User: The target is a putative restriction endonuclease domain-containing protein from Eubacteriales.

Target sequence: MPATQPQVNSITLAQYEALPEDKRVEVFDGVIYDMASPSQAHQTISMELSTLINTCIKKKKSSCRVFTAPFDVKLSDHPLTIVQPDIMVICDKNKLDGKRCNGAPDFIIELALPSMDITLICPSPR

Starting minibinder: DVLRDPAFVIYIHLGENEHREENEEFADIIRDYAKKLILRDGKVEIVVYYNGKESPDYTIIIEFKR

Predicted complex (target, then binder):
């Protein structure tokens, strides 16, 4: 779970944009959550998957575009929700305003390193 | 960990839109990549969500053995 939250009131877009640029955070329902730095394994797989997807897009001459974090996806204004998926495919160019994606991407990949949480298990053998 | 923790988990969220066929092709590419992945320790879990569902539609576990 996120380690810290700044406060009681819902953060606005203006307040989010005033944060230091080196602070990696996401916002869910107006609450700030810190993001961990990616590992070498995370970066390696992120690059490989992004490459495969981008190659497919180019080969098919698709109008979709692939992006990788850091890149904001704003899902809601009130309360503010801004996420940074590890990899995202966006096919509606009207969602791209030169700064961020406004609205849900068509395809999202989140890469997570397993914790010491033993509840992460294999698929049911059935 | 004691129980061969996965190396990482890949969460895939497929949007509900007119690009569903392309999205499923992307998911297939990722699945094929994950099947070829070789890790020194642990495993990769790929969790796929369709249409913003709260529970996954399916998962793929790729176990690496030393």

The structures and binding outcomes here are all computed predictions, with no affinity measurements behind them.

What happens with E to A at binder position 16?

Expert: This mutant performs about like the starting design in silico, so that design remains the parent. Position 16 lies in a loop, where neither glutamate nor alanine keeps hold of the target, so the charge appears dispensable. Elsewhere, binder F8 gains contact with target A112, and binder Y33 forms a hydrogen bond to target E48.

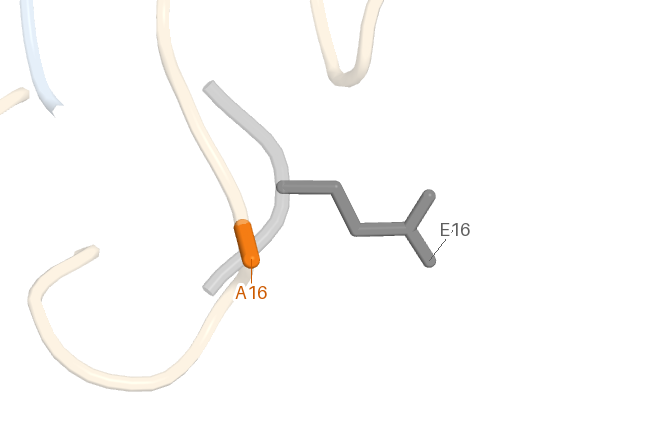
E to A at position 16, with the old side chain gray and the new one orange; target residues, blue in close-ups, are too distant to appear. In every panel, a dashed line is a polar contact in that particular model; the description keeps to bonds found in a majority of the models.

User: And G to L at position 42?

Expert: The prediction is essentially unchanged, and the parent stays. The binder shifts on the target, but this loop position makes no lasting contact as either glycine or the larger, hydrophobic leucine.

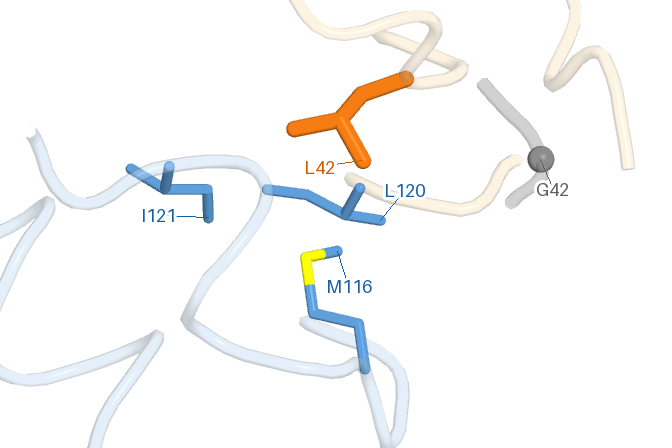
G to L at position 42, with the old binder overlaid on the new pose, beside target M116, L120 and I121.

User: What about H to L at position 13, H to M at 19, N to E at 23 and Y to N at 33?

Expert: That mutant underperforms in silico and is dropped. In the parent, strand residue H13 pairs with target I108, and loop residue H19 rests against target C91. From the binder's helix, N23 hydrogen-bonds to the backbone of target D106, while Y33 covers target E48, L49 and L52. The mutant cannot be placed reliably, so its contacts are unknown and no single change can be blamed.

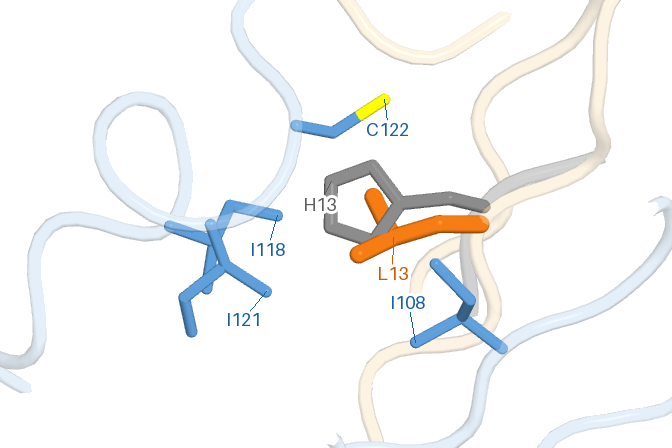
H to L at position 13, with target I108, I118, I121 and C122.

User: How about P to L at position 6, I to N at 10, Y to I at 11 and T to F at 59?

Expert: The combination underperforms in silico and is not kept. The parent's loop residue P6 meets target P114, its strand residues I10 and Y11 lie along target E110, L111 and A112, and its T59 sits in a loop off the interface. A polar asparagine may suit target L111 poorly, but the mutant's placement is too uncertain to tell.

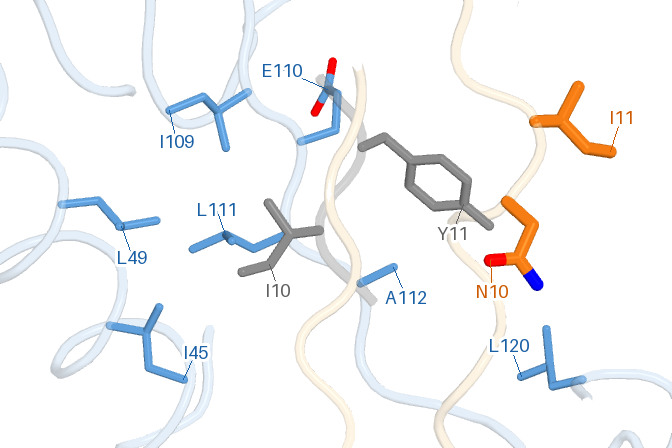
Y to I at position 11 and I to N at 10, overlaid on the parent's pose, with target I45, L49, I109, E110, L111, A112 and L120.

User: What do E to Q at position 22 and I to M at 30 do?

Expert: They leave the mutant level with the parent in silico, and neither is carried forward. Both sit in the binder's helix. Glutamine preserves the hydrogen bond to target S62, suggesting that it needs no charge. Methionine stays against target L49 and I109 while trading F107 for I53. The pose moves, and binder E25 loses its packing against target K60.

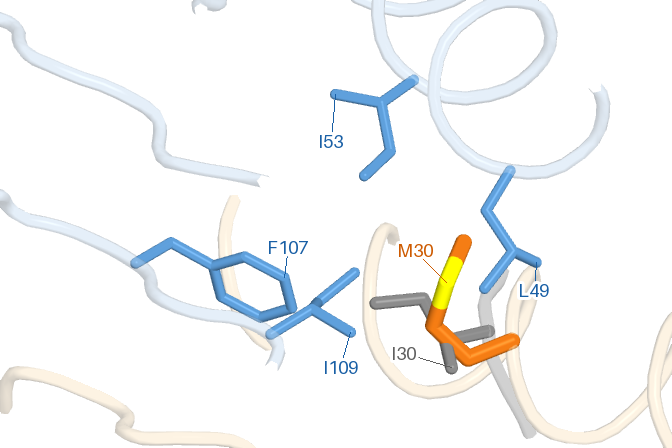
I to M at position 30, with target L49, I53, F107 and I109.

User: And H to F at position 13, I to T at 30, R to K at 40 and G to L at 42?

Expert: This mutant outperforms in silico and becomes the parent. In a shifted pose, binder F13 keeps the backbone hydrogen bond to target I108, and its nonpolar ring also reaches target E110 and C122. The smaller binder T30 retains target L49 and I109 but gives up F107. Positions 40 and 42 have no stable contacts before or after. The broader packing at 13 may help, though that change is not tested alone.

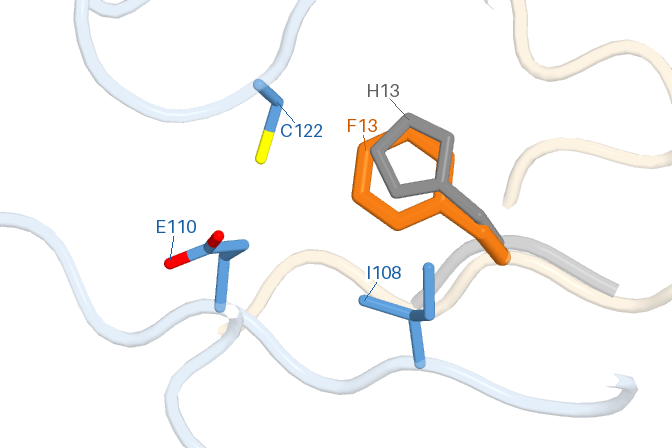
H to F at position 13, with target I108, E110 and C122.

User: What about F to E at position 8 with E to V at 25?

Expert: In silico, the pair underperforms, so the parent stands. Binder loop residue F8 nestles among target H42, I45, L111 and L113, whereas glutamate only grazes A112 and L113 as the binder moves. In the helix, valine forfeits E25's salt bridge to target K60 and scarcely reaches target C56. Either a charge beside a hydrophobic patch or the missing salt bridge could be responsible.

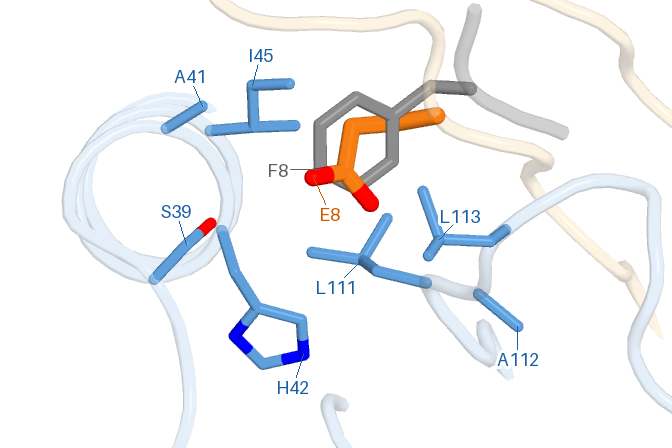
F to E at position 8, with target H42, I45, L111, A112 and L113.

User: How do L to M at position 3 and L to G at 37 fare?

Expert: The computed result is about even, and the parent is retained. Binder L3, in a loop, touches target A41 and I45, and binder L37, in the helix, also touches I45. Both replacements lose these contacts, which suggests that they contribute little.

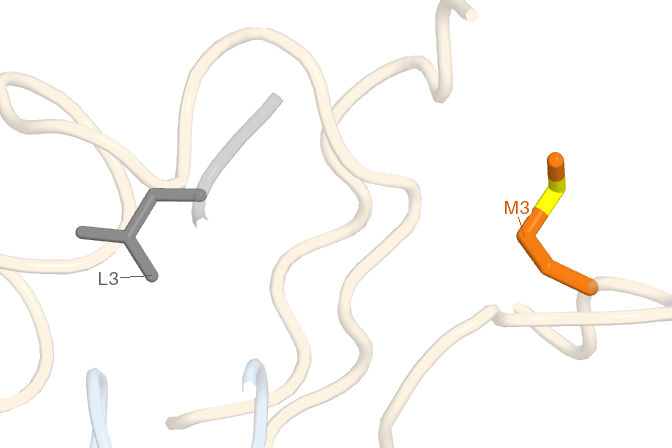
L to M at position 3, with the old binder overlaid on the new pose and no target residue near enough to draw.

User: And V to K at position 2 with F to P at 8?

Expert: This mutant underperforms the parent in silico and is set aside. Lysine loses the loop contact that binder V2 makes with target Q40. With the binder repositioned, proline meets target L113 and P114 but leaves H42, I45 and L111. Losing the aromatic ring's packing with little in return may be costly, although the two changes cannot be separated.

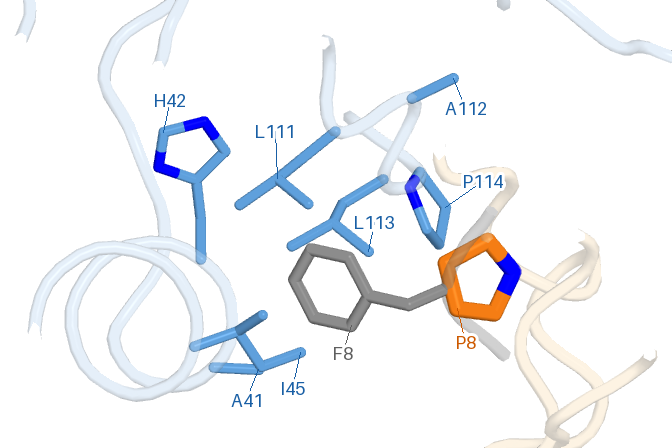
F to P at position 8, with target H42, I45, L111, L113 and P114.

User: What does Y to R at position 58 do?

Expert: It makes no appreciable difference in silico and is not adopted. The loop tyrosine only brushes target P125 and R126, and arginine has no persistent contact, so there seems little to lose.

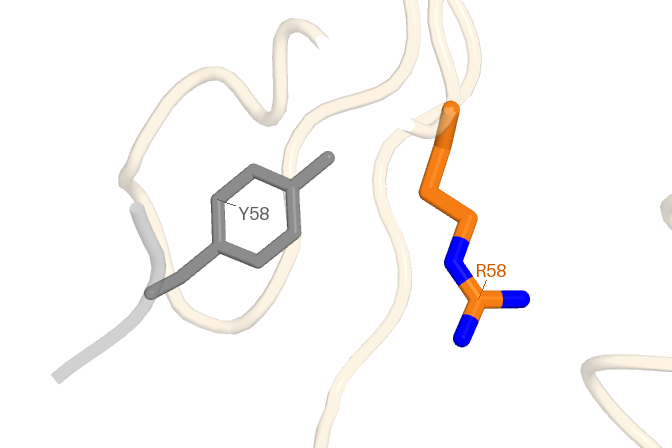
Y to R at position 58, with the old binder overlaid on the new pose and no target residue within drawing range.

User: And D to G at position 41?

Expert: The glycine mutant outperforms in silico and takes over as parent. Neither residue engages the target from this loop, so contacts do not explain the gain. Glycine might let the loop turn more easily, but that is conjecture.

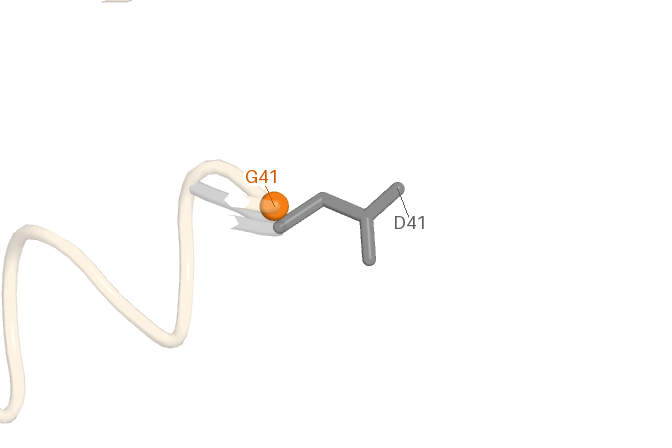
D to G at position 41, with no target residue close enough to show.

User: What about L to I at position 14?

Expert: It outperforms the parent in silico and is carried forward. Both side chains lie against target F107. Isoleucine branches close to the backbone and generally favors strands, so it may steady this one. Binder V2 also picks up contact with target Q40, as does binder F13 with target I121.

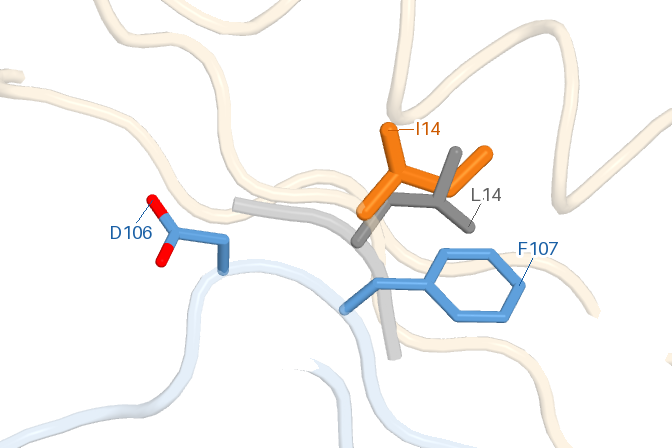
L to I at position 14, with target D106 and F107.

User: How does E to V at position 22 compare?

Expert: Valine underperforms in silico, so glutamate stays. Binder E22 hydrogen-bonds to target S62, while valine has no polar side-chain group and merely skims target K60. Since the earlier glutamine mutant keeps that bond and holds level, hydrogen bonding probably matters more here than charge.

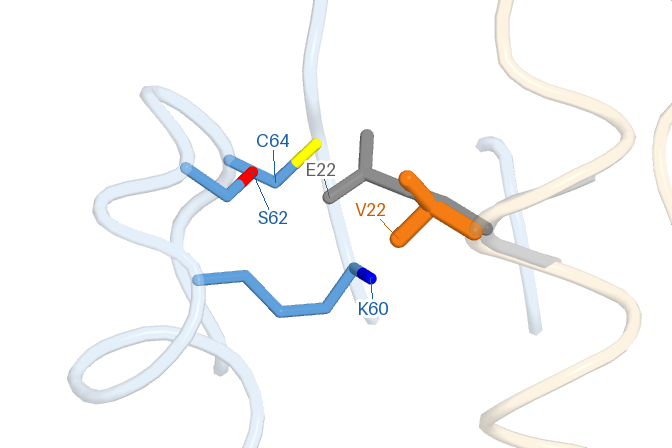
E to V at position 22, with target K60, S62 and C64.

User: What happens with N to Q at position 17, F to Y at 26, Y to F at 33 and D to Q at 57?

Expert: Together they underperform in silico, leaving the parent in place. The longer glutamine loses binder N17's loop hydrogen bond to target D106. Binder Y26 keeps the same target neighbors, I53, C56, I57, V89 and F107, but brings a hydroxyl into that hydrophobic pocket. Either could hurt. Binder F33 packs much as tyrosine does, and position 57 stays off the interface. As the pose adjusts, contacts with target Q40, A41 and I118 drop away and one with M116 appears.

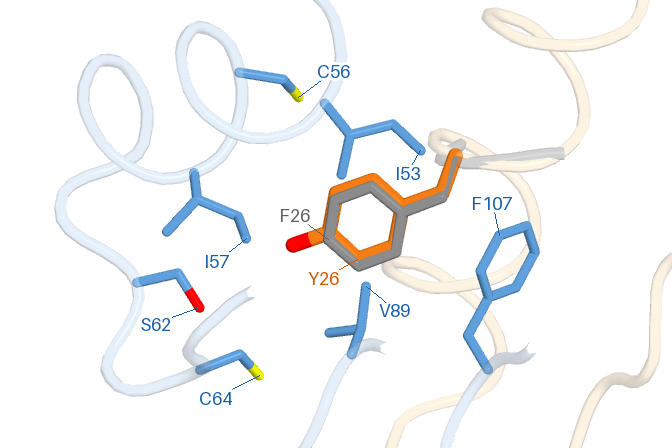
F to Y at position 26, with target I53, C56, I57, V89 and F107.

User: And F to N at position 8 with F to D at 13?

Expert: This pair outperforms in silico, making a new parent. Binder N8 leaves the patch around target I45, keeps L113, and hydrogen-bonds to the backbone of target S115 and M116 and to the S115 side chain. Binder D13 retains backbone pairing with target I108 but loses the ring's packing there and against I121 and C122. The pose changes, bringing binder L42 against target M116, D117 and L120, while binder V2 and Y11 shed contacts. The new hydrogen bonds and leucine packing plausibly outweigh the losses, though neither change is isolated.

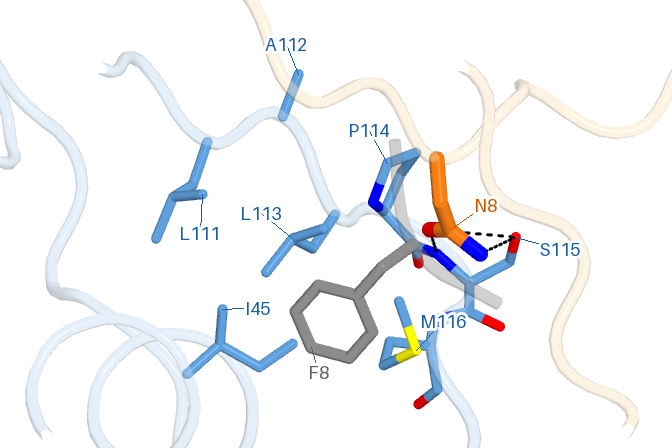
F to N at position 8, with target I45, L111, L113, S115 and M116.

User: What about A to L at position 7, V to F at 9, F to L at 26 and K to R at 40?

Expert: The mutant underperforms in silico, and the parent is kept. Binder loop position 7 remains marginal beside target P114, and strand position 9 keeps its backbone bond to target A112. In the helix, L26 loses target I57 and gains C56, while R40 replaces lysine's glancing contacts with a hydrogen bond to the backbone of target I121. Leucine may fill the pocket at 26 less well than phenylalanine, but the other changes could share the blame.

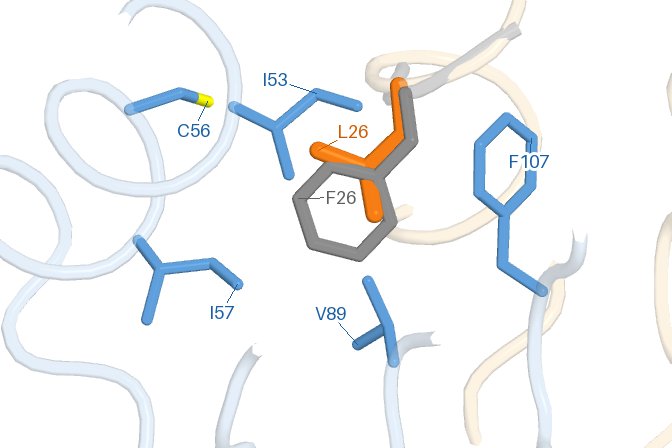
F to L at position 26, with target I53, C56, I57, V89 and F107.

User: Which design is best overall, and what does this target want from a binder?

Expert: The current parent is best, outperforming the starting design by a wide margin in silico with a confidently predicted interface. It carries N8, D13, I14, T30, K40, G41 and L42.

Its sequence is: DVLRDPANVIYIDIGENEHREENEEFADITRDYAKKLILKGLKVEIVVYYNGKESPDYTIIIEFKR

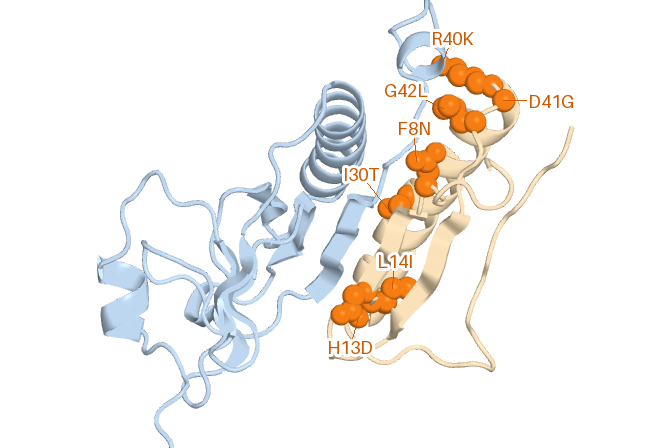
The whole final complex, with the target pale blue, the binder pale orange and side chains that differ from the start as orange spheres.

The predictions favor a binder whose positions 9 to 15 pair, backbone to backbone, with target A112, E110, I108 and D106. Hydrophobic side chains at binder positions 10, 12 and 14 cover target L111 and F107, with isoleucine preferred over leucine at 14. Position 13 maintains its pairing with quite different side chains.

Alongside, the binder's helix covers a hydrophobic face, with F26 among target I53, I57, V89 and F107, and with I29, T30 and Y33 around target L49 and L52. Polar contacts line the edge: binder N17 and N23 to target D106, binder E22 to target S62, and binder E25 to target K60. At the target's 113 to 117 loop, the best model places a hydrogen-bonding asparagine at binder position 8 and a leucine at 42, next to a favored glycine at 41.

The clearest thing to avoid in these predictions is losing the hydrogen bond at binder position 22. Less certainly, because they come with other changes, the predictions also disfavor glutamate or proline at 8, valine at 25, and tyrosine or leucine at 26.